Reading a minibinder's interface with a CdiA tRNA nuclease domain

The binder covers a surface made of one face of a helix, some short strands and neighbouring loops, where exposed hydrophobic side chains sit among charged ones. The target is a tRNA nuclease CdiA C-terminal domain-containing protein from Flavobacteriaceae, possibly just one domain of it, and the binder is a helical protein of 76 residues.

Target sequence: MRWSEQRAKDIENAIQATKKLNNTNVNNIGKITEGKVGEFVKSRKEVLGFGQKIEPNITDIDVSTLDEIIEVKTSFSAVKENQFDKFLNSKLDNFCNPEQKKVILYIDKPMSEATNTQLNMINRIKQKNVIVVNSLDELGKIIK

Starting binder: NLKELAKEIKKFIDLLKKRNGKIQKSFHELLQAAKAAGLSESDIRALKRGFSEYQYQFFLFMRDLYRIYEEVKALM

Modelled complex:
Amino acid sequence: MRWSEQRAKDIENAIQATKKLNNTNVNNIGKITEGKVGEFVKSRKEVLGFGQKIEPNITDIDVSTLDEIIEVKTSFSAVKENQFDKFLNSKLDNFCNPEQKKVILYIDKPMSEATNTQLNMINRIKQKNVIVVNSLDELGKIIK
Amino acid sequence: NLKELAKEIKKFIDLLKKRNGKIQKSFHELLQAAKAAGLSESDIRALKRGFSEYQYQFFLFMRDLYRIYEEVKALM
Repeated sequence: MRWSEQRAKDIENAIQATKKLNNTNVNNIGKITEGKVGEFVKSRKEVLGFGQKIEPNITDIDVSTLDEIIEVKTSFSAVKENQFDKFLNSKLDNFCNPEQKKVILYIDKPMSEATNTQLNMINRIKQKNVIVVNSLDELGKIIK
Repeated sequence: NLKELAKEIKKFIDLLKKRNGKIQKSFHELLQAAKAAGLSESDIRALKRGFSEYQYQFFLFMRDLYRIYEEVKALM
């Protein structure tokens, strides 16, 4: 099997594995949601990274293509304002977006469920040039 | 002994993380220089794809190192 074919197969297998997770176990909700986003993106373009998490300070990317880094959150409370700095600030020791990919925050909740404090935080994140979407329909409009 | 193995694995992991950080910054500078020199978009994308292949192999290796590190620690 060619090296690039093995990578694609590994990513497909990882996405399919999330479909087998028990959806009543709260510890799985994040991975299940990542799988839904990964599958959606893969239906439209090549996915180069899925579930690449080792430690917070090493490449911690939920879904990536050649053009996008997509961070997937299941709630507004899981969003941390400074978590995107490693993708945006090339002077950081943990900088991990040298390709200058588009940085997308996918939140699997409608914006109407956010508190005012959470909305203010989301607005500050947007000001850093992170694109925020709340649905696969919105995501589909910005990935090409 | 397992204590020494765990110590050496952690040391190697820390070295790889530090070196990788420098590689990320260097590749970022390379891409900026390539764009400033007027390389075609197709050449820029070829550089990005090649680097993406390196990053994936680095991720696989780091994942194995951390898994082995945790297994060694669990045996102690």

At the outset, binder helix 1 lies mainly against the target's loop from S90 to Q100. Helix 2 reaches the target's helix at R7 and D10, its strand around I54, and L66 and D67. Nothing here is measured in a lab: both the structures and the effects of changes are computed. Each candidate is built on the working design, meaning the best so far, and every change is to the binder.

The first candidate, K17V/K48M, is predicted to leave the binder holding the target more tightly. On helix 1, V17 gives up the lysine's salt bridge to the target's E55 but still rests on I58. On helix 2, M48 keeps the contact with the target's E99 and adds L66. An uncharged, flexible chain plausibly suits that leucine, though the credit cannot be split between the changes. Both go into the working design.

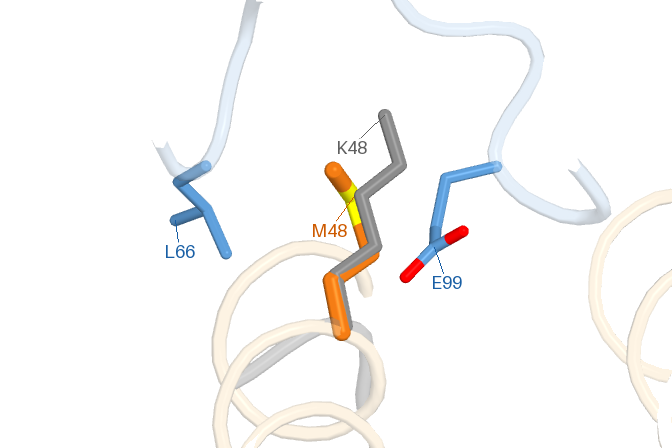
K48M beside the target's L66 and E99, with the old side chain in gray, the new one in orange and target residues in blue. In every panel, a dashed line is a polar contact in that particular model; the text counts only contacts that most of the models share.

Next, L31S/Q57N on this target: a predicted large impairment. L31 on helix 1 lies against the target's E99, whereas the small, polar serine only grazes P98. Position 57 on helix 2 touches the target's W3 either way. Lost leucine packing is the likelier cause, and the pair is dropped.

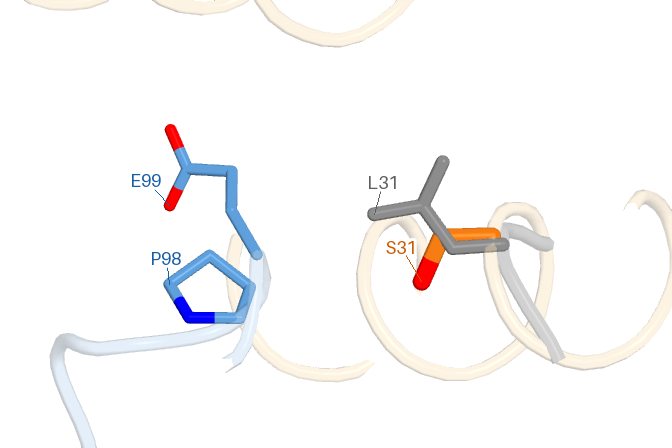
L31S with the target's P98 and E99.

What F51Y/R63E/Y66M is predicted to do to binding is weaken it sharply. All are on helix 2. Y51 adds the target's E99 to its P98 contact, but E63 comes off I54 and scarcely reaches K53. M66 meets only the target's P56, where the tyrosine covered I54, E55 and I58. Uncovering that hydrophobic strand patch may be the cost, and none of these is kept.

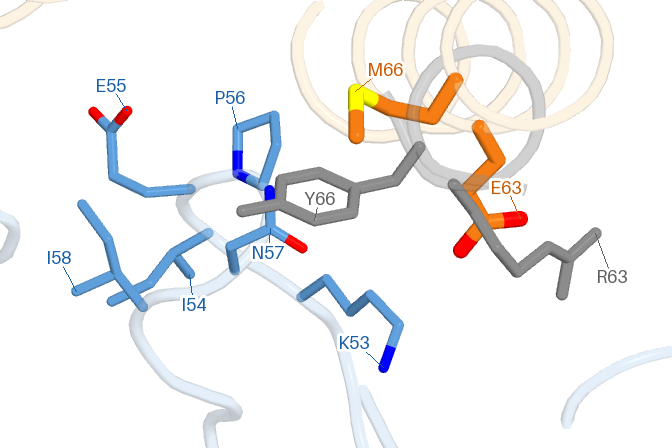
Y66M and R63E near the target's stretch from K53 to I58.

Relative to the working design, M62L/Y66F is expected to bind about the same. F66 covers the target's I54, E55 and I58 just as tyrosine does, suggesting that the ring matters more than its hydroxyl. L62, nearby on helix 2, adds the target's I54 to the I58 contact with no evident benefit. The working design stands.

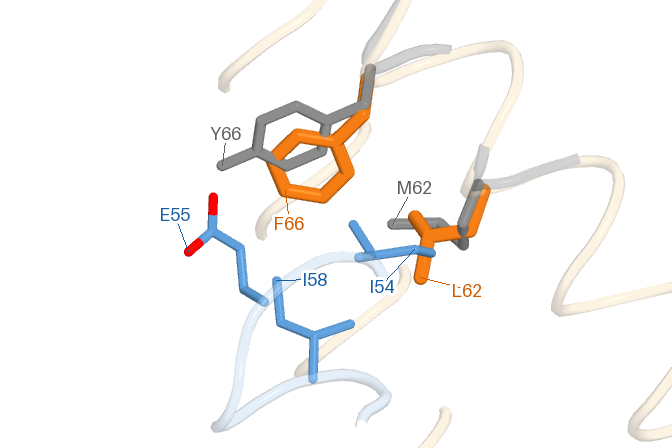
Y66F and M62L with the target's I54, E55 and I58.

As modelled, G21N/H28S/E53Q leaves the binder attached about as tightly as before. On helix 1, N21 settles against the target's D93, which glycine hardly reaches. S28 keeps only the packing on the target's P98, losing the histidine's backbone hydrogen bond there and its contacts with F95 and Q100. Position 53 stays marginal, near the target's S4 and R7. A gain may offset a loss, or the histidine may contribute little. Nothing is carried forward.

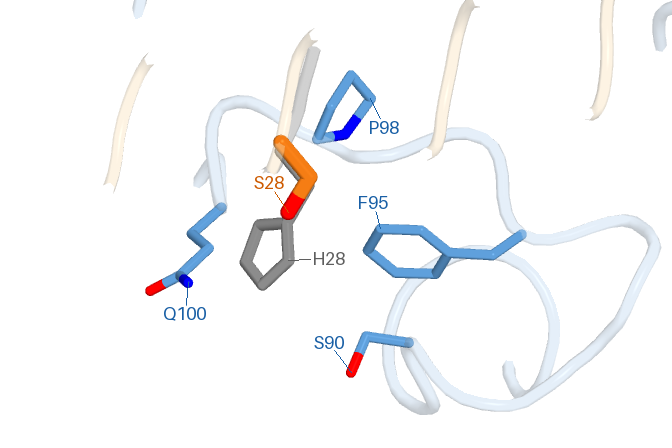
H28S facing the target's S90, F95, P98 and Q100.

For R45L/Y56G/F59Y, the prediction is a severe impairment. No reliable bound arrangement emerges, so only the old contacts can be read. R45 lies on the target's L66 and forms a salt bridge with D67, Y56 rests on R7 and hydrogen-bonds to D10, and F59 covers Q52, I54 and T59. Removing the salt bridge and the Y56 ring could unseat helix 2, and glycine also tends to destabilize helices. The set is discarded with no single culprit identified.

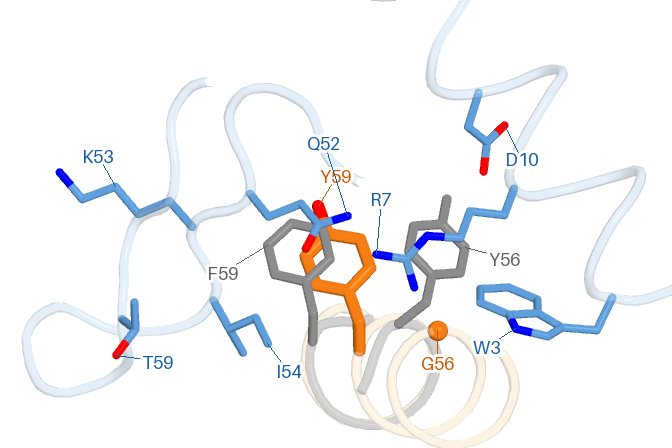
F59Y and Y56G with target residues including W3, R7, D10, Q52 and I54.

The expected effect of Q57F/F59M/Y66M is to weaken binding. F57 touches the target's W3, as the glutamine does. M59 retains the target's Q52 and I54 but trades T59 for K53, and M66 again leaves the I54, E55 and I58 patch for P56. Flexible chains seem to cover these strands less well than flat rings, so the working design is unchanged.

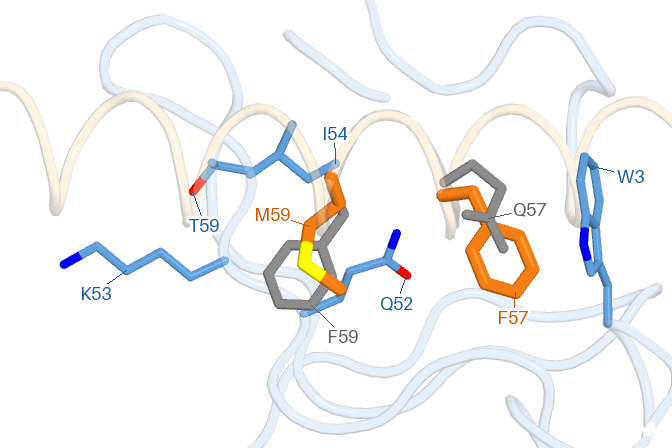
F59M and Q57F with the target's W3, Q52, K53, I54 and T59.

Compared with the working design, H28I/F51L is predicted to bind worse. I28 still touches the target's F95 and P98 but loses Q100 and the backbone hydrogen bond, while L51 adds E99 to its P98 contact. The binder's K25 also loses its hydrogen bonds to the backbone of the target's K91 and L92. Serine at 28 lost more contacts in a neutral candidate, so a subtler misfit against the loop may be responsible. Neither change stays.

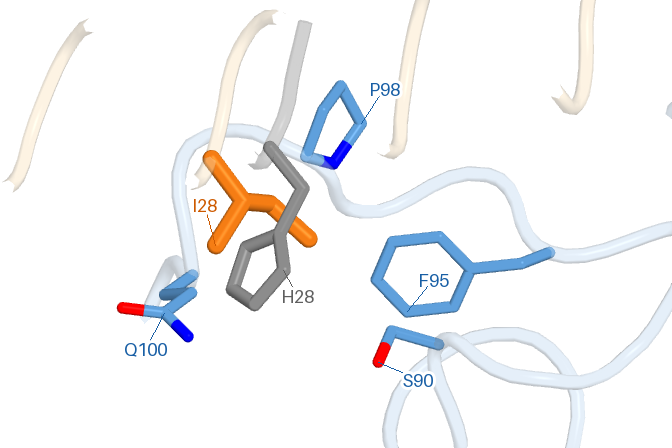
H28I with the target's S90, F95, P98 and Q100.

K25I/F27L/Y66F is expected to leave the binder gripping the target far less tightly, and no dependable placement is found. In the working design, K25 hydrogen-bonds to the backbone of the target's K91 and L92 and pairs with D93, none of which an isoleucine side chain can do. F27 lies on the target's P98 and E99. Since Y66F was tolerated earlier, suspicion falls on the helix 1 changes. The candidate is set aside.

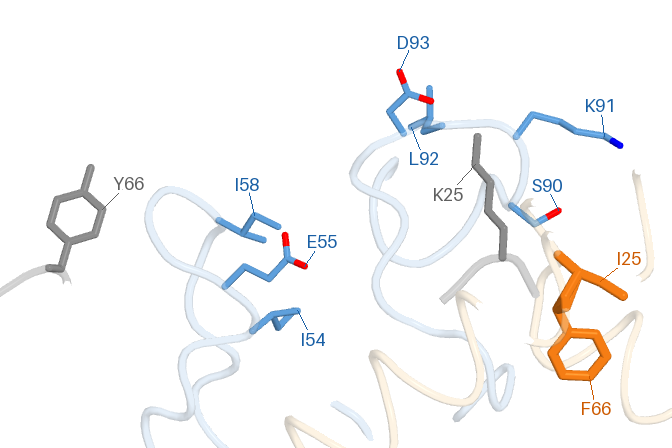
K25I and Y66F with the target's S90 to D93, I54, E55 and I58.

L16A/M48K comes out as a predicted major impairment. Restoring the lysine keeps the contact with the target's E99 but loses L66, which fits a preference for methionine. Position 16 on helix 1 has no consistent target contact as either residue, so any harm from alanine would be indirect, perhaps through the binder's own packing. L16 and M48 remain.

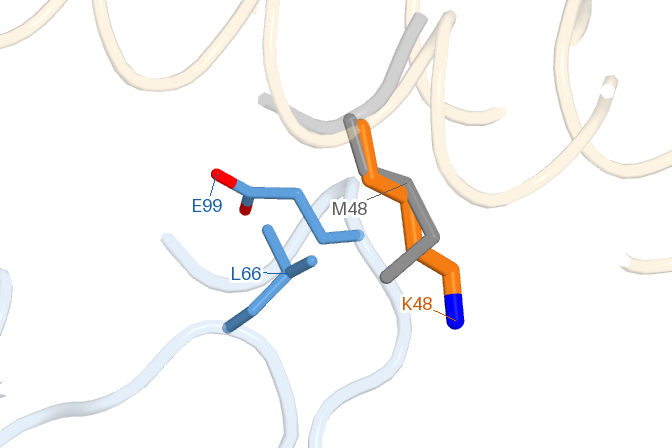
M48K beside the target's L66 and E99.

What F51W/Q55E/R63M is expected to do to binding is weaken it. W51 spans the target's P98 and E99, but the binder's F27 loses its own E99 contact. On helix 2, Q55 only brushes the target's E99, and a glutamate there brings like charges together, a plausible penalty. M63 touches the target's I54 as arginine does. These changes are left behind.

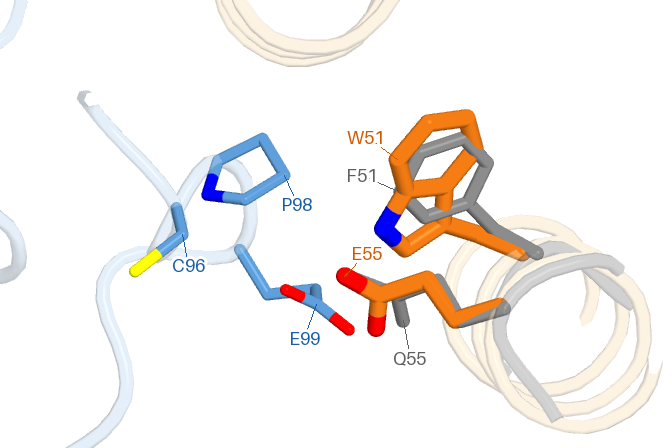
F51W and Q55E near the target's C96, P98 and E99.

Against the working design, Y56L/Y66T is predicted to bind much worse, with no trustworthy complex to inspect. Leucine cannot offer Y56's hydrogen bond to the target's D10 or a flat face to R7, and threonine is probably too short to span I54, E55 and I58. Either lost ring could matter, and both tyrosines stay.

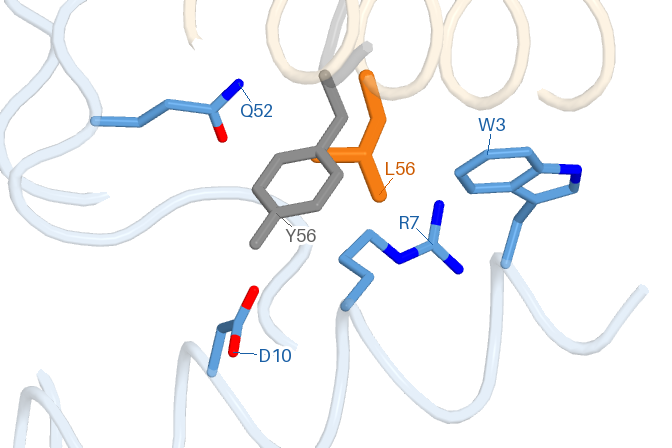
Y56L with the target's W3, R7, D10 and Q52.

As modelled, H28F/F59Y leaves the binder more tightly bound. F28 forgoes the histidine's hydrogen bond but keeps the target's F95, P98 and Q100 and adds S90. A larger, nonpolar ring plausibly suits a site lined by phenylalanine and proline. Y59 covers the target's Q52, I54 and T59 as before, so it is unlikely to have sunk the earlier candidate containing it on its own. The two enter the working design together, their shares unknown.

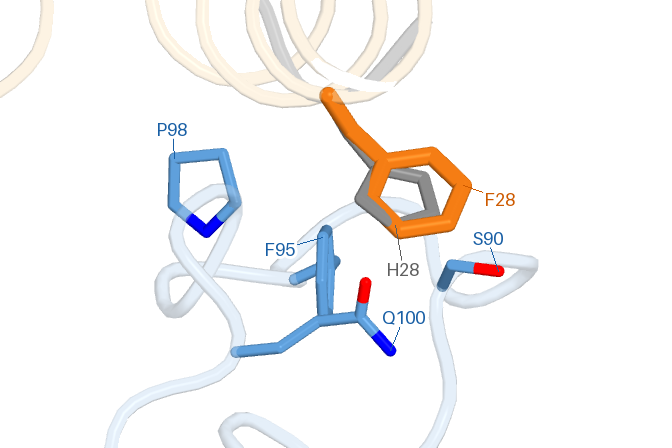
H28F facing the target's S90, F95, P98 and Q100.

R45P/F51W/Y59H on the target: a predicted steep impairment. P45 loses the arginine's hold on the target's L66 and D67, and proline may distort helix 2. The binder shifts, and its M48 leaves the target's L66 and E99. H59 no longer reaches the target's T59. W51 gains a hydrogen bond to the target's E99, evidently too little to compensate, and the set is rejected.

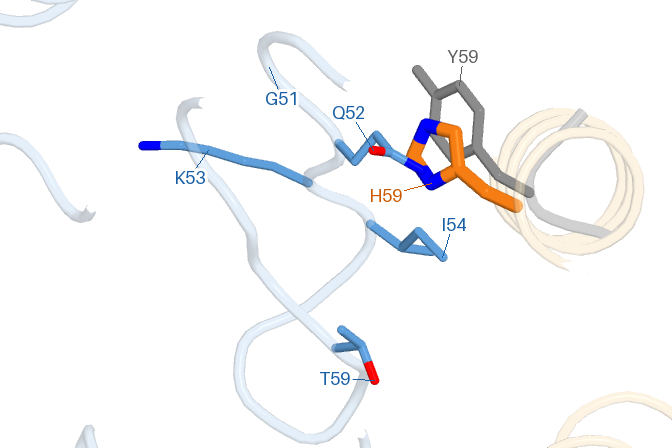
Y59H with the target's G51, Q52, K53, I54 and T59.

What G21N/F51I/S52D is predicted to do to binding is strengthen it. On helix 2, S52 hydrogen-bonds to the target's R7, whereas D52 forms salt bridges with R7 and K101 and touches L48. Those positive partners may outweigh the nearby negative charge of the target's E99. I51 moves from the target's P98 to E99, N21 again meets D93, and the binder's Y56 loses its hydrogen bond to D10. The aspartate is an attractive explanation but is not tested alone, and all three changes join the working design.

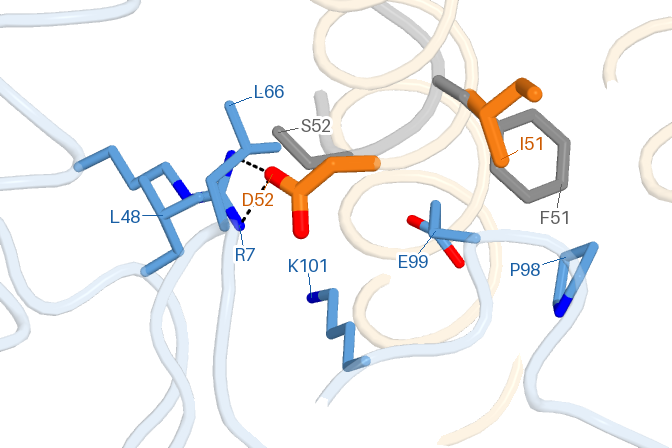
S52D and F51I with the target's R7, L48, L66, P98, E99 and K101.

Relative to that working design, Q24A/R63L is expected to bind worse. Q24 on helix 1 nestles against the target's C96 and P98, while alanine only skims F95 and P98. L63 preserves the contact with the target's I54, so lost reach at 24 is the more visible cause, though the arginine may also matter. Neither is adopted.

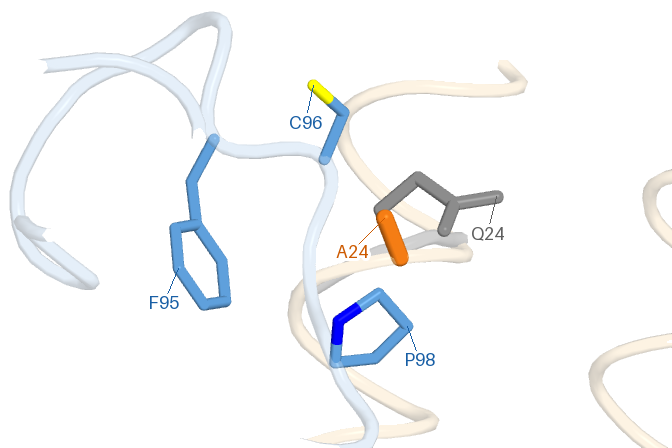
Q24A with the target's F95, C96 and P98.

The best design overall therefore carries K17V/G21N/H28F/K48M/F51I/S52D/F59Y. It is predicted to bind far better than the start, and its interface is modelled with confidence.

Final binder: NLKELAKEIKKFIDLLVKRNNKIQKSFFELLQAAKAAGLSESDIRALMRGIDEYQYQFYLFMRDLYRIYEEVKALM

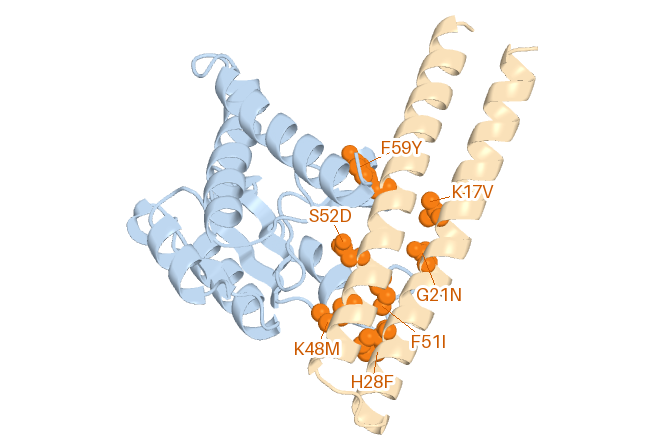
The whole final complex, with the target in pale blue, the binder in pale orange and side chains that differ from the start as orange spheres.

So what does this target want? Because the changes come in groups, each preference is an inference. Along the target's S90 to Q100 loop, the predictions favor a nonpolar ring at binder position 28, hydrophobic bulk at 27 and 31, glutamine's reach at 24, and lysine at 25 for the backbone beside D93. Over the strand patch around the target's I54 and I58, they favor six-membered aromatic rings at binder positions 59 and 66, with the hydroxyl at 66 apparently optional.

Elsewhere on helix 2, the predictions favor arginine at 45 for the target's D67, methionine at 48 for L66, aspartate at 52 between R7 and K101, and tyrosine at 56 against R7. V17, N21 and I51 accompany predicted gains without clear roles of their own. The things to avoid are shrinking the packing side chains, swapping the strand-covering rings for methionine, putting glycine or proline into helix 2, and adding an acid near the target's E99 with no positive partner to meet it.